Designing a minibinder for an AbiEii/AbiGii toxin family protein

The target is a nucleotidyl transferase of the AbiEii/AbiGii toxin family.

Target sequence: MKKSIFEKQVRDKSKETGLHIQEVQNLFAMERLLYSLSQTNYKEHFILKGGFLLTTKHGLQLRSTVDIDFTFKNAPLTVKSMKDMIVKANQYLDENEKITLNRLEETREHFEYSGYSARLTYHLDRSHYDFKIDVTTGEDLIDMNYSETIKALFGNDLIEIYSYSSEQIIADKFYTMIAYGSYDDTNSRMKDYYDMYMLNRMYSNLNYTDIVQAINKTMQQRNEMIHYKQYDQIIDYLSQSENQHRHWERYQDKTPYASDISFVEVMAEIKSVNQKIVEVEENRNN

Starting binder sequence: MRIRLKRPLSPFVVAKTRRYLSELEPSDARLVVEFRDGDSRYAVQDRRLFFLRNGEWVAVGREV

Folding the sequences together gives this model.
């Protein structure tokens, strides 16, 4: 990677998005890991998810992130496998580039499955840029081998990776909203509401049968069953909650790309998602 | 100075420490591996075990 190309791409992206240079440098470093990982035998084991995946789908102007999230599948996730992934990824970087693994923190103690939060450094010549990745295990995905080609955020390269489908993302976020909402109205994960809003509006051909299947797998894995006949009541409760409205307004204040989407609008879209889910469930049970 | 714990390390902490030491090589001296046991936080670096106390990492007993 020529330093001048890195500097140009970072400056151009910073001007395009309004993000600070340091944030853009960190995103570049994350993408260099993703690019190199995609060429290794770990490609099929590290399933891209979360904010970075959504950034590739929506663009930096409509979604930003501070780290990369993966689900690790079909192999043991250990300190050795994390180290080996970085060693192999470095083989696909240029000779003036290097990624070092500095810190691993276990994210699930006393569970059957463990995960890691990793702190890494991207080195380009004598410069260095720190970033984080989060890796979890034990998730039961409907599309285990879903492969897609994404356009790199920097430059014009194509990256072939394994990732969560839009259906899986909606299913996970919907389940989380319902699960918390079944107890009370204190859930503050408003980025999940935004992500469901954006995904359901962007894609007219979502497979709601797959969404329902993914929700049901998550309920079985979590051993917390919420019957679909309760969904309307839970969503109506959340829609009428002053506490939920205040959480959304705080999210809007911190999130420029959500500032023009009212709580009424986001909940109307979530109700549309719910109606499609319930329709599939009623057809399956009737 | 090393800080002595008032009670022995739990079997869980001992097992985790031994596992991570077996996965780390001398070239990994700078890599920090953190884990928890309940509210207690531990880290392994350079073949040593550390305990988080009052915002500081302190070595546990003698050098490993």
């Amino acid at each position: 990677m020529k330093k001048s190309i890195f500097e140009k791409q970072v400056r151009d992206k910073s001007k395009e998005t309004g993000l600070h240079i340091q944030e853009v440098q960190n995103l570049f470093a994350m993408e260099r890991l993703l690019y190199s990982l995609s060429q290794t035998n770990y490609k099929e084991h590290f399933i891209l998810k979360g904010g970075f995946l959504l950034t590739t789908k929506h663009g930096l102007q409509l979604r930003s992130t501070v780290d990369i999230d993966f689900t690790f599948k079909n192999a043991p996730l250990t300190v050795k496998s994390m180290k080996d992934m970085i060693v192999k990824a470095n083989q696909y970087l240029d000779e003036n580039e290097k990624i070092t693994l500095n810190r691993l923190e276990e994210t699930r103690e006393h569970f059957e499955y463990s995960g890691y939060s990793a702190r890494l450094t991207y080195h380009l010549d004598r410069s260095h840029y720190d970033f984080k990745i989060d890796v979890t295990t034990g998730e039961d995905l409907i599309d285990m081998n879903y492969s897609e080609t994404i356009k790199a955020l920097f430059g014009n390269d194509l990256i072939e990776i394994y990732s969560y489908s839009s259906e899986q993302i909606i299913a996970d976020k919907f389940y989380t909203m319902i699960a918390y909402g079944s107890y009370d109205d204190t859930n503050s994960r408003m980025k999940d509401y935004y992500d469901m809003y954006m995904l359901n509006r962007m894609y007219s051909n979502l497979n709601y049968t797959d969404i329902v299947q993914a929700i049901n797998k998550t309920m079985q894995q979590r051993n917390e069953m919420i019957h679909y006949k309760q969904y309307d009541q839970i969503i109506d409760y959340l829609s009428q909650s002053e506490n939920q409205h205040r959480h959304w307004e705080r999210y809007q204040d911190k999130t420029p790309y959500a500032s023009d989407i009212s709580f009424v609008e986001v909940m109307a879209e979530i109700k549309s998602v719910n109606q499609k889910i319930v329709e599939v469930e009623e057809n399956r049970n009737n | 100075m090393r800080i002595r714990l008032k009670r022995p390390l739990s079997p869980f902490v001992v097992a985790k420490t031994r596992r991570y030491l077996s996965e780390l090589e001398p070239s990994d001296a700078r890599l920090v591996v953190e884990f928890r046991d309940g509210d207690s936080r531990y880290a392994v670096q350079d073949r040593r075990l550390f305990f988080l106390r009052n915002g500081e990492w302190v070595a546990v007993g003698r050098e490993v």

All structures and binding effects described here come from computation rather than measurement.

1. I'm tempted to drop the binder change F51L from the panel. Would that mean missing a better binder? Prediction: Yes, keep it; it is expected to bind better than the starting design. Position 51 lies in the binder's fourth strand, where neither phenylalanine nor leucine makes lasting contact with the target, so the contacts do not explain the gain. This variant becomes the template, the best design so far, on which the next step builds.

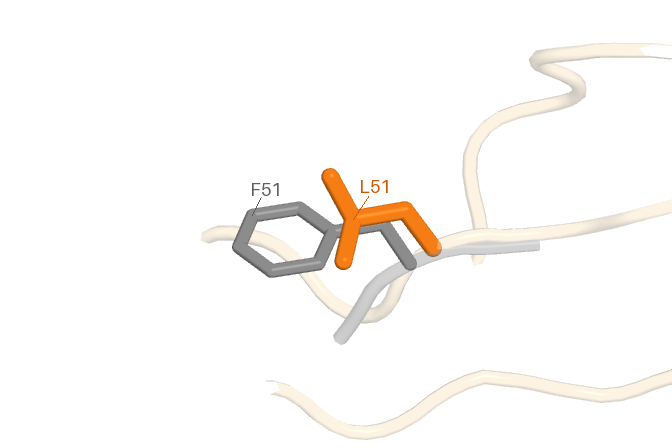
F51L is shown with the old side chain in gray and the new one in orange; target residues, blue in close-ups, are too distant to appear here. Each close-up shows one of several predicted models, with close polar atoms joined by dashes; the text counts only contacts that most of the models share.

2. Does L31F sacrifice binding strength? Prediction: Yes, modelled strength is sacrificed. In a binder loop, L31 rests against target K83, L101, N102 and R103. Phenylalanine trades R103 for target V79 and L104, and binder Y20 settles against target Y116. However, binder E23 loses its hydrogen bonds with target K80 and K83, and binder D28 no longer packs against K83. The bulkier ring may unsettle its neighbors. The template keeps L31.

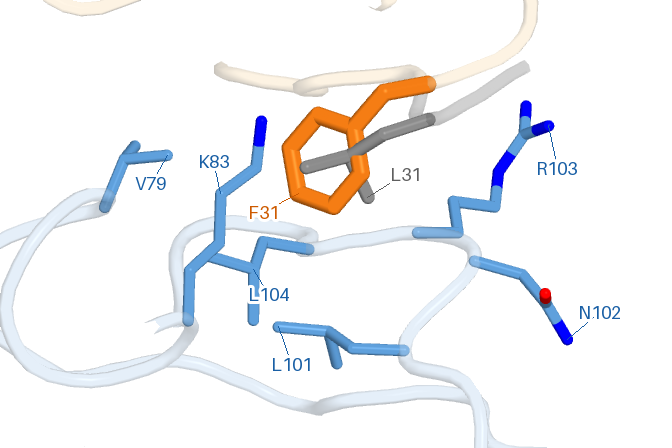
L31F is shown with target V79, K83 and L101 through L104.

3. True or false: D28E+L31F strengthens binding to the target. Prediction: False; computed binding gets far weaker. The longer acid at loop position 28 keeps the packing and salt bridge with target K83, while F31 sits as in step 2. Binder E23 again loses its hydrogen bond to the target's K80 backbone. Since L31F alone costs less, D28E appears to add a penalty here, though its contacts do not show why. Neither change is kept.

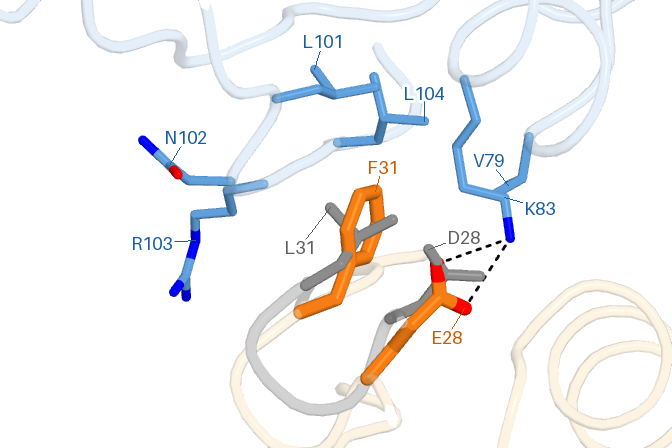
D28E+L31F is shown with target V79, K83 and L101 through L104.

4. Which direction does affinity for the target move with E23L+V33T? Prediction: Steeply downward. In the template, E23 in the binder's first helix hydrogen-bonds to the backbone of target V79 and K80, and both E23 and the second strand's V33 lie against V79. Leucine's side chain cannot make those bonds, and threonine brings a polar group to a nonpolar contact. Either could matter, but the variant cannot be placed reliably on the target, so its contacts are unknown. The template stands.

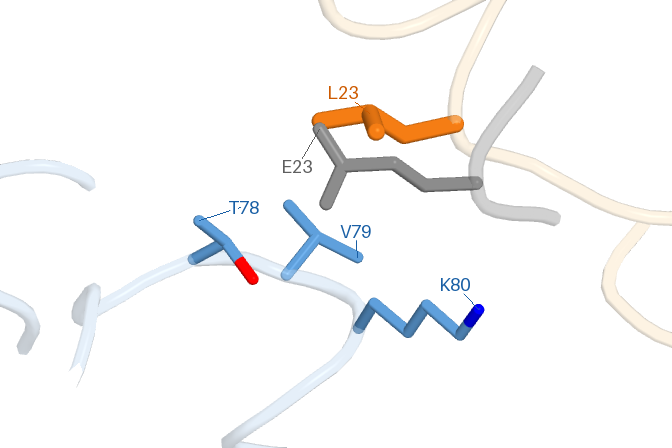
E23L is shown with target T78, V79 and K80.

5. Can you tell me, please, whether binding gets worse or better with E23W+V33W? Prediction: Much worse, most likely. Again, no dependable bound structure emerges. Two tryptophans may be too large for the space around target V79, and the glutamate's hydrogen-bonding carboxylate is gone too. The effects of the two changes cannot be separated, and both are discarded.

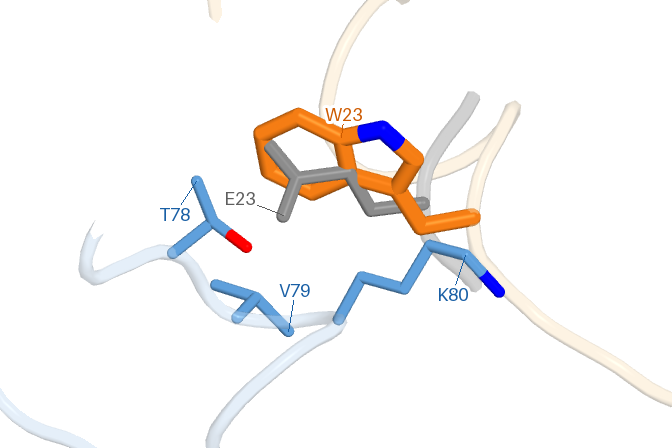
E23W is shown with target T78, V79 and K80.

6. Would E34I be considered an affinity-maturing change? Prediction: Yes, it matures the computed affinity. Binder E34, in the second strand, forms a salt bridge with target R103 but also sits near the negative charge of target E105. Isoleucine still packs against both and keeps the backbone hydrogen bonds to target L104 and E106. Binder R41 regains a salt bridge to E105 seen in the starting design, while binder V32 loses touch with R103. Relief of charge repulsion plausibly outweighs the lost bridge to R103, and isoleucine also suits strands. E34I joins the template.

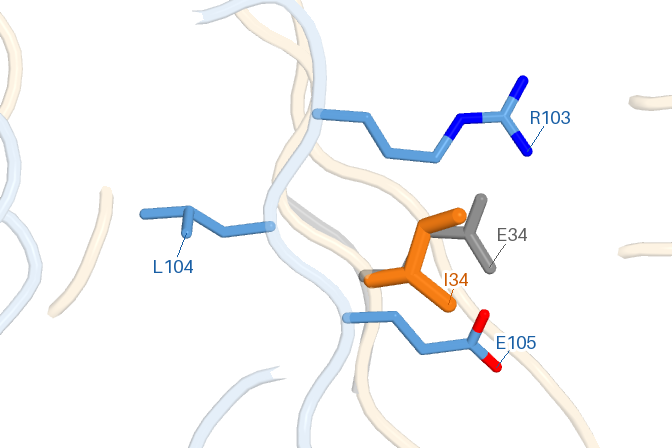
E34I is shown with target R103, L104 and E105.

7. I'm tempted to drop R41I from the panel. Would that mean missing a better binder? Prediction: No, drop it; predicted binding declines. R41 reaches from the binder's third strand to pair with target E105, whereas the shorter, uncharged isoleucine makes no persistent target contact. The missing salt bridge is the likely cost, and the template keeps R41.

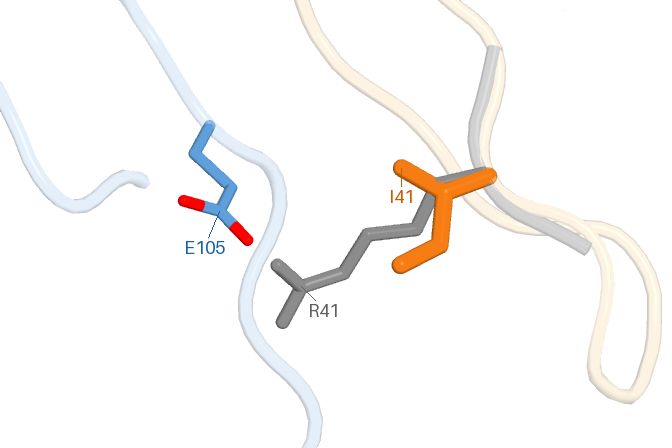
R41I is shown with target E105.

8. Does F12Y+D37E sacrifice binding strength? Prediction: No, modelled strength improves. Neither original residue holds a contact with the target. Now Y12, in the first helix, lies against target E109 and F111, while E37, in the second strand, just grazes E109. More of the helix engages this target loop as well: binder A15 meets F111, and binder K16 hydrogen-bonds to the backbone of H110 and F111. The broader interface probably explains the gain, although neither change is tested alone. Both enter the template.

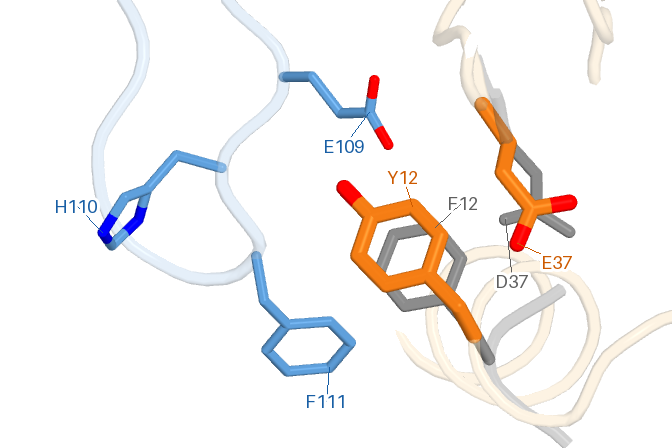
F12Y+D37E is shown with target E109, H110 and F111.

9. True or false: R19E+I34E strengthens binding to the target. Prediction: False; computed binding gets much weaker. In the template's helix, R19 leans on target F111 and hydrogen-bonds to its backbone. E19 has no such hold; binder Y12 and A15 also leave F111, and binder K16 loses its bond to target H110. I34E undoes step 6, restoring the salt bridge to target R103 along with the like charge beside E105. A loosened helix and renewed repulsion may both contribute. The template is unchanged.

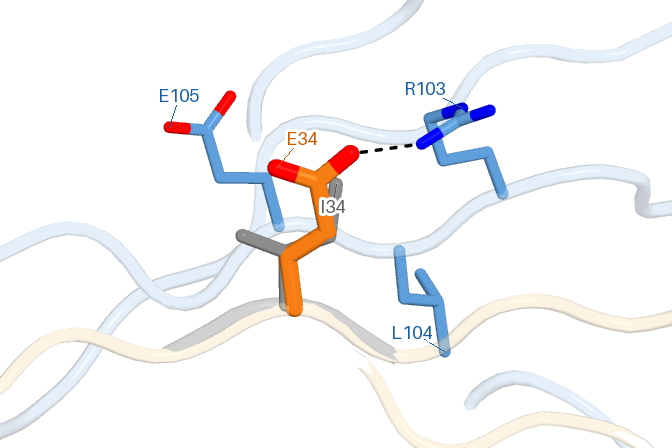
I34E is shown with target R103, L104 and E105.

10. Which direction does affinity for the target move with L31S? Prediction: Sharply downward. Serine replaces leucine's packing with hydrogen bonds to target K83 and the L101 backbone. Farther away, binder A15, K16 and R19 each lose a contact with target H110 or F111. The new polar bonds, which must compete with water, apparently cannot repay the loss of nonpolar surface. L31 stays in the template.

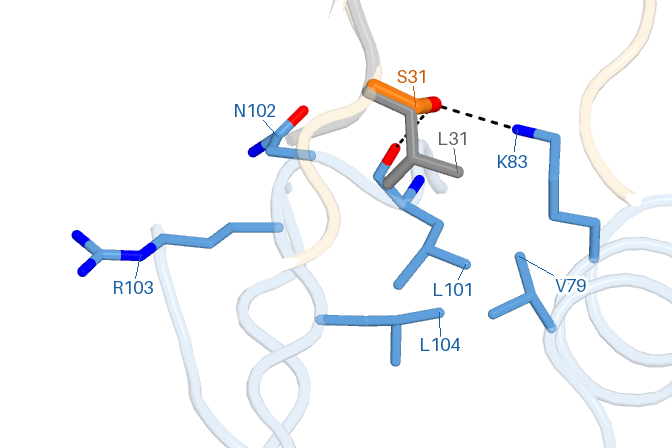
L31S is shown with target V79, K83 and L101 through L104.

11. Can you tell me, please, whether binding gets worse or better with L31Q? Prediction: Far worse, most likely. The bound arrangement is too uncertain to assign contacts. Glutamine is nearer leucine's size than serine is, but ends in a polar amide. Together with the phenylalanine and serine results, this suggests that the site between target K83 and the L101 strand favors a side chain both nonpolar and moderate in size. The template retains leucine.

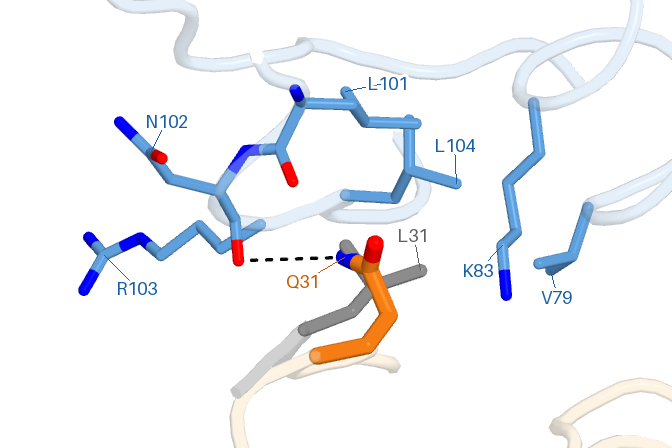
L31Q is shown with target V79, K83 and L101 through L104.

12. Would K16T+D28E be considered an affinity-maturing change? Prediction: No, it erodes the computed affinity. From the binder's helix, K16 forms a salt bridge with target E106 and reaches H110 and F111. The short threonine only brushes E106, and binder Y12, A15 and R19 stop packing against F111. R19 pairs with E106 instead, and binder E23 gains packing against target K80, while E28 preserves the contacts with target K83. A weaker grip on the F111 loop is a plausible cause, but D28E may share the blame. Neither is carried forward.

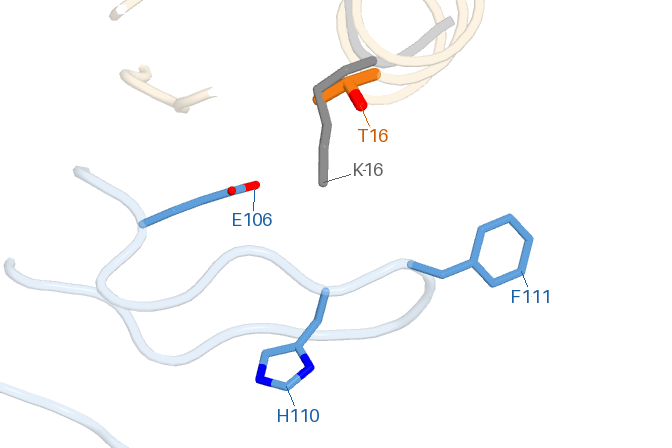
K16T is shown with target E106, H110 and F111.

13. I'm tempted to drop V32M from the panel. Would that mean missing a better binder? Prediction: No, it is expected to bind about the same. This second-strand position pairs with target N102 and L104 through backbone hydrogen bonds, which methionine makes just as valine does. That probably explains the tolerance, even though binder R19 loses its packing against target F111. The template keeps V32.

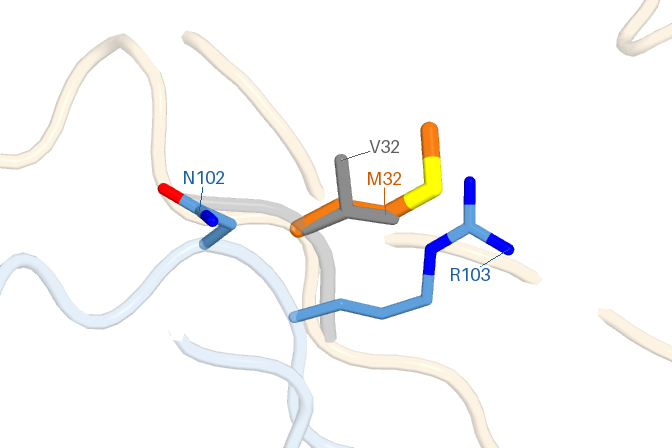
V32M is shown with target N102 and R103.

14. Does Y20N sacrifice binding strength? Prediction: Yes, a great deal of modelled strength is lost. From the binder's helix, Y20 rests against target V79 and E106 and hydrogen-bonds to E106 and Y116. Asparagine scarcely reaches V79 and E106. Binder K16 also loses its bonds to the target's H110 and F111 backbone, as does binder G38 its bond to target E109. Tyrosine seems to supply a combination of reach, ring surface and hydrogen bonding that a small amide cannot match. The template keeps Y20.

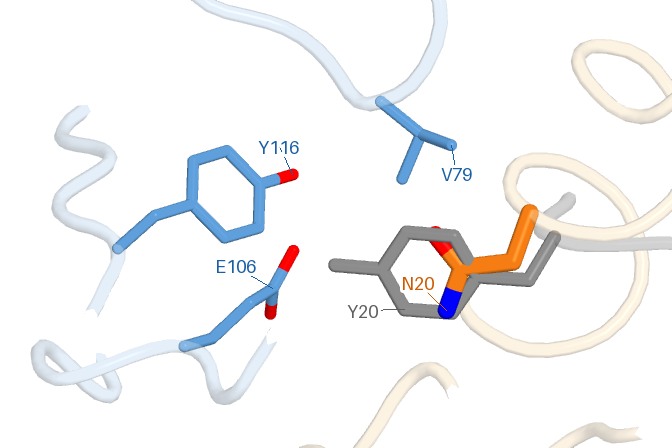
Y20N is shown with target V79, E106 and Y116.

The best design overall is the template formed in step 8. It carries F12Y+E34I+D37E+F51L and is predicted to bind far better than the start, with a confidently modelled interface.

Final binder sequence: MRIRLKRPLSPYVVAKTRRYLSELEPSDARLVVIFREGDSRYAVQDRRLFLLRNGEWVAVGREV

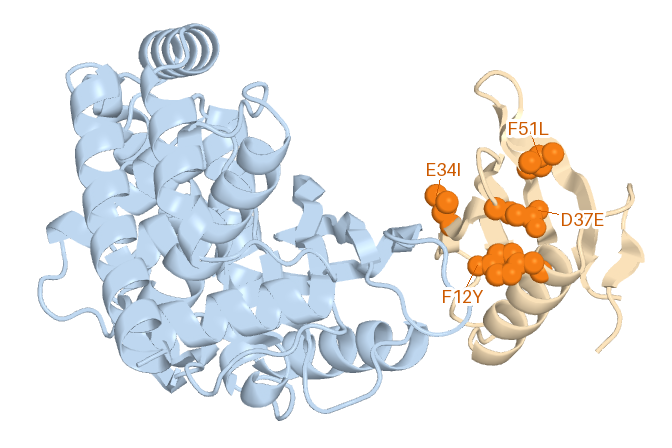
The whole final complex is shown with the target in pale blue, the binder in pale orange and the side chains that differ from the start as orange spheres.

The predictions favor a binder whose second strand pairs, through the backbone at positions 32 and 34, with target N102, L104 and E106. Position 32 accepts valine or methionine. Beside target E105, they favor uncharged isoleucine at binder position 34 and positive arginine at 41. Near target K83, the preferred binder loop has a medium-sized nonpolar leucine at 31 and aspartate at 28.

On the binder's helix, the predictions favor tyrosine at 20 to span target V79, E106 and Y116. Combined changes also support, less directly, E23 and a small nonpolar V33 against target V79, the Y12 and E37 pair near target E109, and long, positive K16 and R19 reaching the target's F111 loop. They advise against a ring or a polar side chain at 31, paired bulky residues at 23 and 33, an acid beside target E105, and shortening the side chains that reach across to the target.